# Designing a nanobody against a response regulatory domain

The target is a response regulatory domain-containing protein from the Patescibacteria group, and the sequence shown may be one domain of it. The site considered here spans helices, strands and loops, mixing hydrophobic and charged side chains.

Target sequence: MPEKKTVLVIEDEPSLQEALKLKLGKAGVEVFTASSGEEALEVLKTLRPTLVSLDLLLPKINGLEVLRQIRQNPETANLPVIVVSVSGGNEKLRQAFSFNVVDYIIKSEYTIEEIVKKLKEVLKNL

Starting nanobody: QVQLVETGGGLVQPGGSLRLSCAASGFTLNSFIRGWARQVPGKGLEWVSYILYFGTTLYQDSVKGRFTISRDNAKSTVYLQMNSLKPEDTAVYYCATRVYDYKTGQAYNSWGQGTQVTVSS

The two are predicted to dock like this:
Amino acid sequence: MPEKKTVLVIEDEPSLQEALKLKLGKAGVEVFTASSGEEALEVLKTLRPTLVSLDLLLPKINGLEVLRQIRQNPETANLPVIVVSVSGGNEKLRQAFSFNVVDYIIKSEYTIEEIVKKLKEVLKNL
Amino acid sequence: QVQLVETGGGLVQPGGSLRLSCAASGFTLNSFIRGWARQVPGKGLEWVSYILYFGTTLYQDSVKGRFTISRDNAKSTVYLQMNSLKPEDTAVYYCATRVYDYKTGQAYNSWGQGTQVTVSS
Repeated sequence: MPEKKTVLVIEDEPSLQEALKLKLGKAGVEVFTASSGEEALEVLKTLRPTLVSLDLLLPKINGLEVLRQIRQNPETANLPVIVVSVSGGNEKLRQAFSFNVVDYIIKSEYTIEEIVKKLKEVLKNL
Repeated sequence: QVQLVETGGGLVQPGGSLRLSCAASGFTLNSFIRGWARQVPGKGLEWVSYILYFGTTLYQDSVKGRFTISRDNAKSTVYLQMNSLKPEDTAVYYCATRVYDYKTGQAYNSWGQGTQVTVSS
């Protein structure tokens, strides 16, 4: 039996969050969710997912700050993170890359099915 | 155990071109970021160009339009085509990747030995 993979989806938009959870779940992936940066950091105190899917545009603390804190905490410093965000200016991309993200996906360039396929491909290689 | 070997450095006149190659071996490579960094005399180590897992490329502003990163996955090789070279591009260029070891949950950066690029008139 293939080992079950887990993803933490950090996304404040409820319909996208639920769509990712449903479609990844059908592929055998266990999905946990967080709707804010604060919630995500709280979940990460105990959860060690295979992959983090991170939206940079979050209420209150932004996703780049979440990413910085993940990398600064020795318990989570090595978690694979893929950015999935509406915002993709060159500076945000540079900052995300400096924190060793797997990739940076701009939501408007892909269908939900394509995003799920990319997440599944990354998980297959982890 | 990923091993990276950079080649293609050398001495070139301003305005010239060089093509760097980085061959990866020891292939249980679960790397998701491949790129080039350089150690510029007096400035420390700085990232030059990145190619992400699905092919997105990023360039430092000072090299954008002059340098092109590319990848040949069949050969496990990353290239940096450097055109319109300037004296300020003089540096030791390193190929780098981030390796994830799923079994141990560890991740680390892996570097090659570097290749010297010297741009002088």

All structures and binding effects here come from computation, not measurement. Each variant is built on and compared with the reference, the best design so far, which is initially the starting nanobody. Numbering is sequential along each chain, and residues belong to the binder unless called the target's.

## Variant 1

Are F54S in CDR2 and Y100V in CDR3 expected to increase affinity for the target?

No, a decrease is expected. Both mutations replace aromatic rings with smaller side chains, but neither the start nor the variant docks reliably, so contacts cannot explain the result. The start remains the reference.

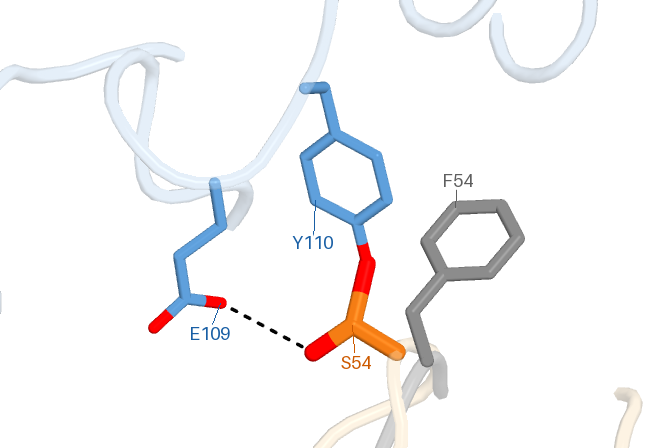
F54S is shown with target E109 and Y110, with the old side chain gray, the new one orange and target residues blue. Here and below, any dashes link polar atoms that lie close in one sampled model; the discussion ignores those that don't recur across predictions.

## Variant 2

What is the expected effect on binding of Y53R, F54L and G55Y, all in CDR2?

They are expected to diminish binding, so none is kept. The loop gains a positive charge and exchanges a flexible glycine for a bulky ring. With no trustworthy placement for either design, the cause stays open.

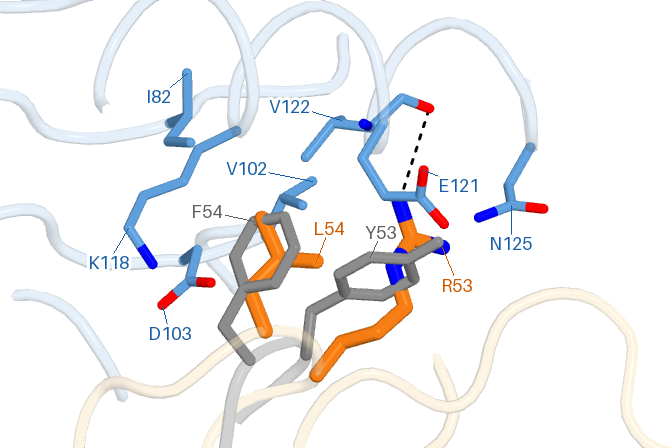
F54L and Y53R are shown with target V102, D103, E121 and N125.

## Variant 3

Is the variant with F54L in CDR2 and R98T in CDR3 predicted to bind less well than the reference?

No, it is predicted to bind better, and it becomes the reference. The binder now adopts a credible pose. L54 makes a backbone hydrogen bond to target D103 and rests against target D103, K118, E121 and V122, while T98 only grazes target N100.

Leucine plausibly suits a surface formed by valine and the carbon stems of charged side chains. Still, neither mutation is tested alone, and F54L was also part of the unsuccessful variant 2.

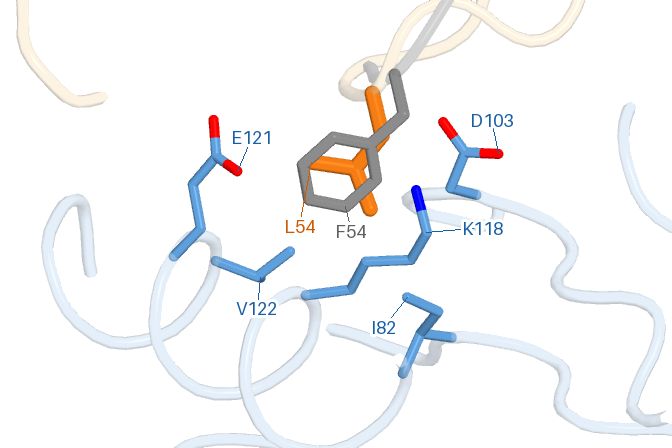
F54L is shown with target D103, K118, E121 and V122.

## Variant 4

Where does the variant with L52M and L54M in CDR2 stand in predicted binding?

It falls far behind the reference and is dropped. In the reference, L52 lies against target F97 and D103, and L54 meets the target helix bearing K118, E121 and V122. With both methionines, the pose becomes uncertain. Methionine is also hydrophobic but longer and more flexible, so shape may matter at one or both positions.

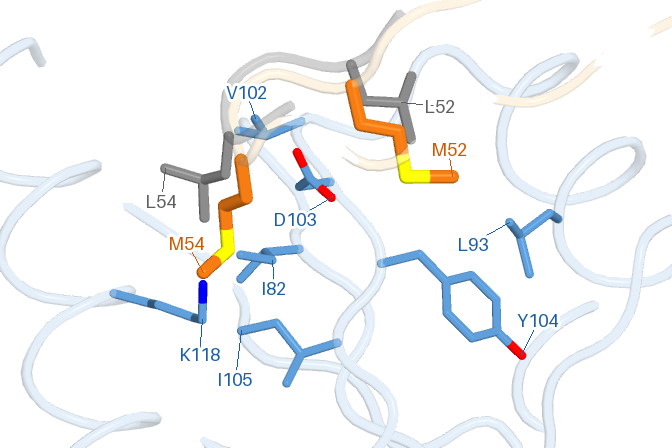
L52M and L54M are overlaid on the earlier pose with target L93, D103 and K118.

## Variant 5

Are V99G and Q106P in CDR3 expected to increase affinity?

Yes, a large increase is expected, and both are carried forward. Neither V99 nor Q106 has a lasting contact with the target, whereas G99 brushes target N100 and P106 sits against target S98. Elsewhere, framework W47 meets target R94, T56 meets target L93, and T98 gains a hydrogen bond to target N100.

Glycine permits unusual backbone angles and proline restricts them, so together they may reshape CDR3 and seat the whole binder better.

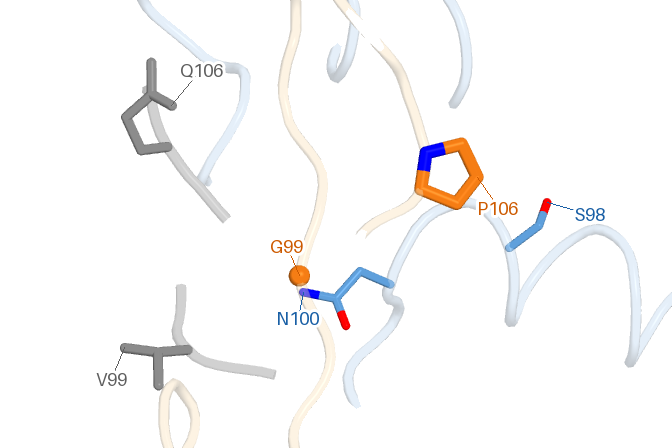
Q106P and V99G are shown with target S98 and N100.

## Variant 6

How are Y53R and T56L in CDR2 expected to affect binding?

They are expected to diminish it greatly, so the reference stays. Y53 makes backbone hydrogen bonds with target V102 and D103, bonds to target N125 and lies against target V102, V122 and N125. T56 touches target L93 and hydrogen-bonds to target D103 and the backbone of target Y104.

The variant has no dependable pose. Leucine lacks threonine's hydroxyl and arginine lacks tyrosine's ring, so either could unsettle this network.

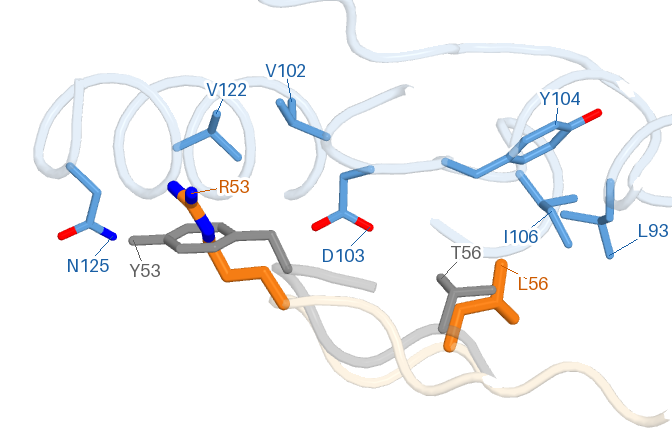
Y53R and T56L are shown with target L93, V102, D103, Y104 and N125.

## Variant 7

Is the variant with L29W in CDR1 and L54K in CDR2 predicted to bind less well than the reference?

Yes, far less well, and it is discarded. L29 contacts target V102 and L126, and L54 contacts target D103, K118, E121 and V122, but the variant cannot be placed reliably. Tryptophan may be too bulky, or lysine may bring an unwelcome charge near target K118.

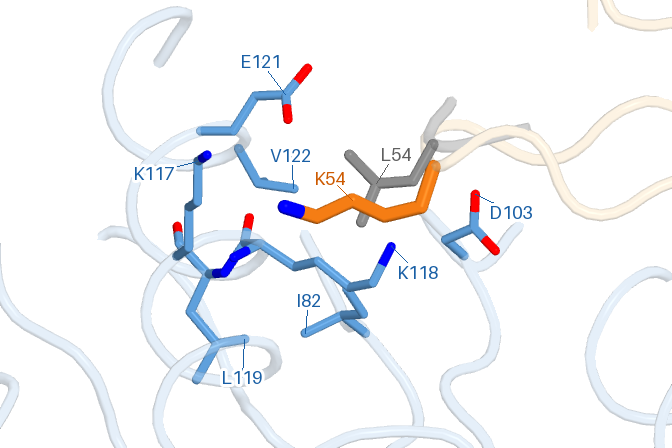
L54K is overlaid on the earlier pose with target D103, K118, E121 and V122.

## Variant 8

Where do R34F in CDR1 and Y102V in CDR3 leave predicted binding?

They leave it far behind the reference, and neither is kept. R34 touches target F97 and hydrogen-bonds to the backbone of target V101, while F34 makes no consistent contact. Y102 lies against target Q72 and P74, but its replacement meets target L126 instead.

The pose shifts: I33 reaches target F97, L29 leaves target L126, and Y53 loses its backbone bond to target D103 and its contact with target V122. The small valine may fail to hold CDR3 in place, though its effect is not isolated.

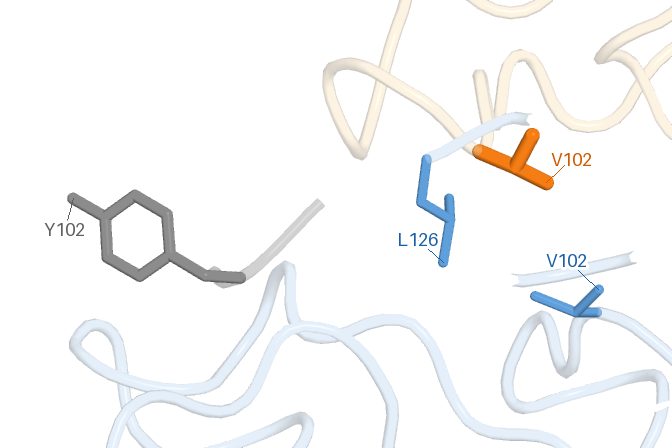
Y102V is shown with target V102 and L126.

## Variant 9

Are R34K in CDR1 and Y102F in CDR3 expected to increase affinity?

No, a large decrease is expected, and the reference stands. K34 still touches target F97 but bonds to target N100 in place of V101. F102 leaves target Q72 and P74 for target P80, V102 and L126. L29, T56 and T98 lose interactions with target L126, L93 and N100, respectively.

Both mutations are conservative, but without its hydroxyl the ring at binder position 102 may prefer a more hydrophobic patch.

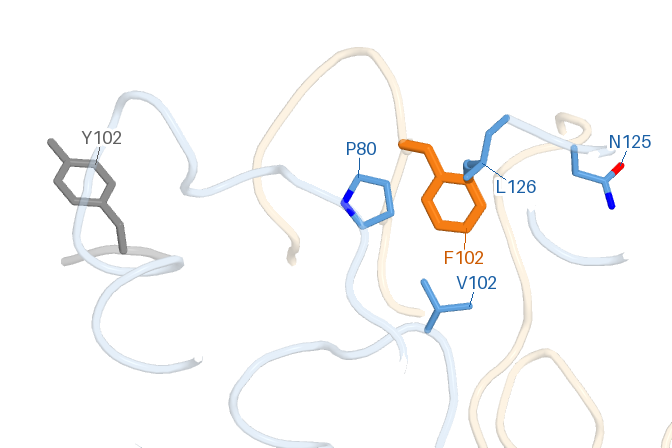
Y102F is shown with target P80, V102 and L126.

## Variant 10

What effect on binding is expected from L29F in CDR1, L58D in CDR2 and A107T in CDR3?

They are expected to enhance binding, and this variant becomes the reference. F29 keeps leucine's contacts with target V102 and L126 and adds target V122 and N125. D58 trades a contact with target L93 for a salt bridge to target R94, although framework K64 now brings a like charge near that arginine. Neither A107 nor T107 engages the target steadily.

The broader ring and the charge pair are both plausible contributors, but their shares cannot be separated.

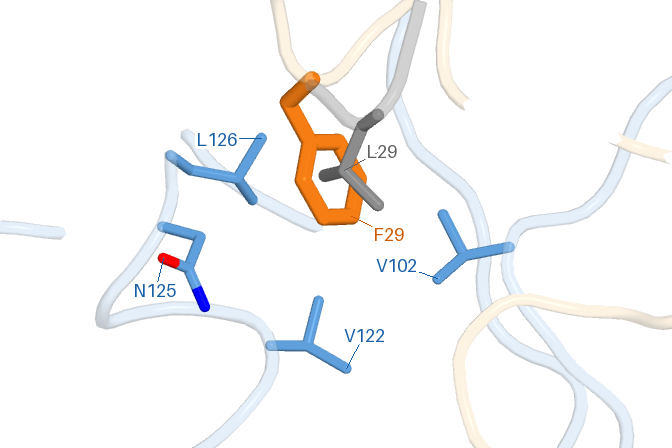
L29F is shown with target V102, V122, N125 and L126.

## Variant 11

Is the variant with T98N and Y102W in CDR3 predicted to bind less well than the reference?

Yes, much less well, so it is set aside. T98 hydrogen-bonds to target N100, whereas N98 only skims target F97 and N100. W102 meets target Q72 and P74, just as tyrosine does. These modest contact changes do not explain so large a drop.

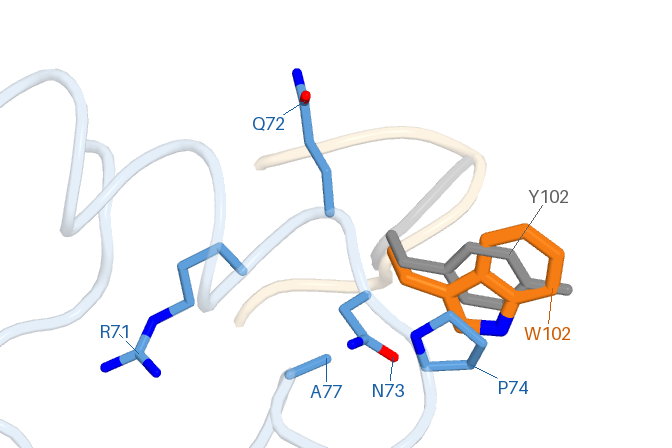
Y102W is shown with target R71, Q72 and P74.

## Variant 12

Where does the variant with F32L in CDR1, L52A in CDR2 and P106Q in CDR3 stand in predicted binding?

It stands far behind the reference and is not kept. L32 loses phenylalanine's contact with target V102, and Q106 loses proline's with target S98, while A52 still touches target F97 and D103. F29 also parts from target V122, and R34 from target N100. Losing the ring, the proline or both may loosen the surrounding loops.

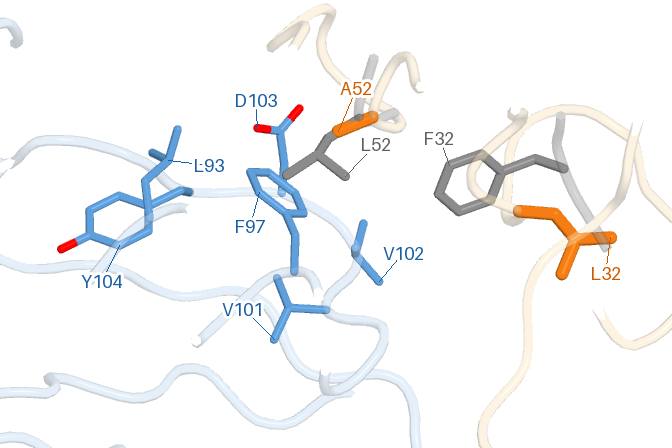
L52A and F32L are shown with target F97, V102 and D103.

## Variant 13

Are Y100N and Y102R in CDR3 expected to increase affinity?

No, a large decrease is expected, and both are rejected. Y100 spreads across target R71, S98 and F99, whereas the asparagine meets target N78. R102 gives up tyrosine's contacts with target Q72 and P74 and finds no stable partner. F29 separates from target V102 and V122, and P106 from target S98. Broad rings probably fit this surface better than a small amide or a flexible charged chain.

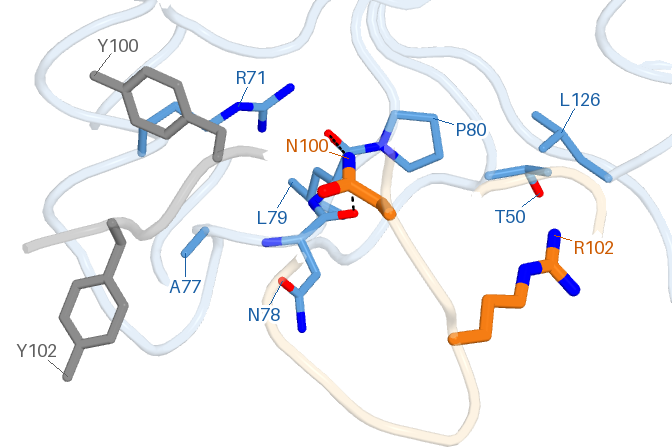
Y100N and Y102R are shown with target R71, N78 and P80.

## Variant 14

What is the expected effect on binding of R34M in CDR1 and L52A in CDR2?

Essentially none is expected, and the reference is retained. M34 loses arginine's hydrogen bonds to target N100 and V101, while A52 keeps leucine's partners, target F97 and D103. F29 loses target V102 and V122, and T98 its bond to target N100.

New contacts may compensate: F32 reaches target P80 and L126, and I33 reaches target F97. The result suggests that the other mutations matter more in variants 8, 9 and 12, without proving it.

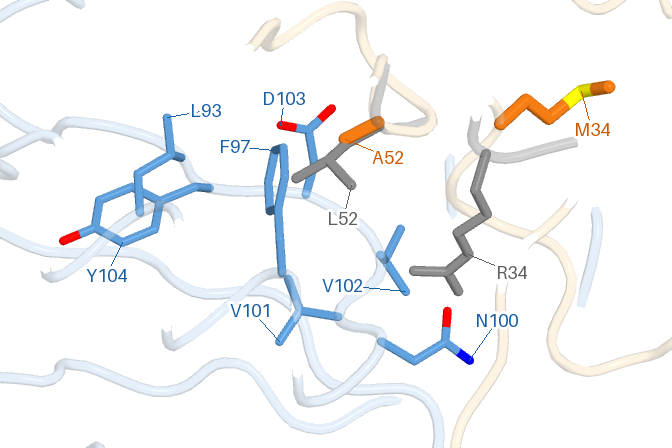
L52A and R34M are shown with target F97, N100, V101 and D103.

## Variant 15

Is the variant with G55I and T56D in CDR2 predicted to bind less well than the reference?

Yes, far less well, so the reference holds. G55 and T56 both hydrogen-bond to target D103, and T56 also engages target L93 and Y104. The variant finds no convincing pose. Isoleucine may crowd the turn, and aspartate may be repelled by target D103.

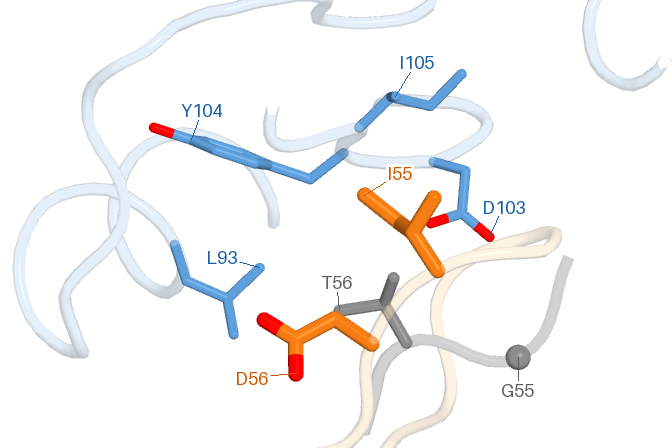
G55I and T56D are overlaid on the earlier pose with target L93, D103 and Y104.

## Variant 16

Where do F32L in CDR1 and L52V and L54F in CDR2 leave predicted binding?

They leave it far behind the reference and are not kept. L32 again loses target V102, while V52 retains target F97 and D103. F54 keeps leucine's partners, adding target I105 and a backbone hydrogen bond to target Y110.

The binder shifts, however: I33, Y53 and D58 gain target F97, E121 and N90, respectively, but F29 leaves target V102, V122 and L126. The new contacts apparently cannot offset CDR1's withdrawal from this hydrophobic patch.

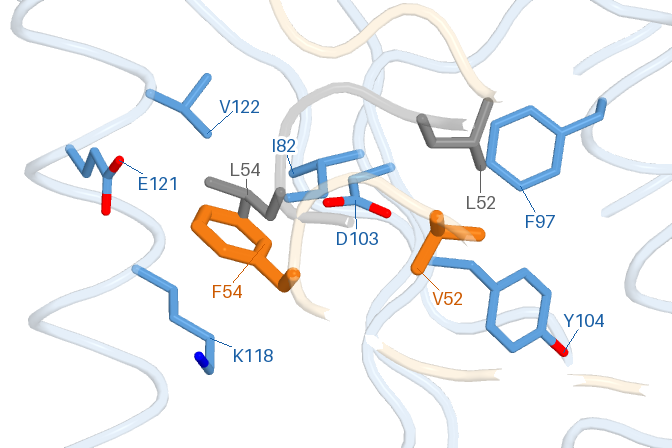
L54F and L52V are shown with target F97, D103, K118, E121 and V122.

## What this target wants from a binder

The best design overall is variant 10: QVQLVETGGGLVQPGGSLRLSCAASGFTFNSFIRGWARQVPGKGLEWVSYILYLGTTDYQDSVKGRFTISRDNAKSTVYLQMNSLKPEDTAVYYCATTGYDYKTGPTYNSWGQGTQVTVSS

It carries L29F, F54L, L58D, R98T, V99G, Q106P and A107T. Its interface is modelled with confidence, and it is predicted to bind far better than the start.

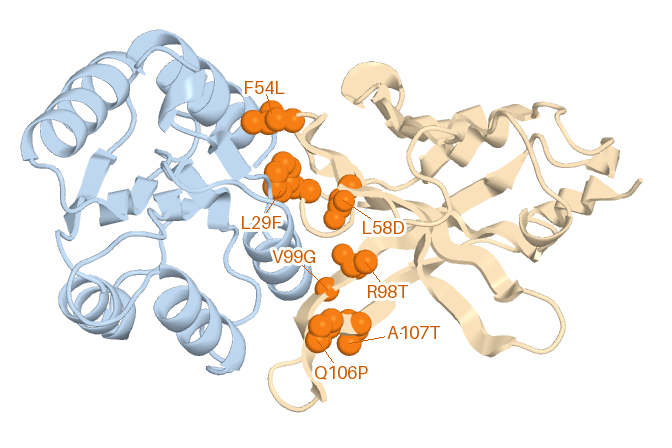
The final complex is shown with the target pale blue, the binder pale orange and side chains that differ from the start as orange spheres.

Because the mutations come in groups, preferences at single positions are inferences. The predictions favor a CDR2 hydrogen-bonded along target V102, D103 and Y104, with tyrosine at 53, leucine at 54, glycine at 55 and threonine at 56, plus an acidic residue at 58 facing target R94.

In CDR1, they favor phenylalanines at 29 and 32 against the hydrophobic patch around target V102. In CDR3, they favor tyrosines at 100 and 102 near target R71, Q72 and P74, supported by T98, G99 and P106. R34 and L52 appear more negotiable, since methionine and alanine are tolerated there together.

The predictions argue against combinations that put charges at binder positions 53, 54 or 56, add bulk at 55, remove the ring at 32 or replace the CDR3 tyrosines, even with another aromatic residue at 102.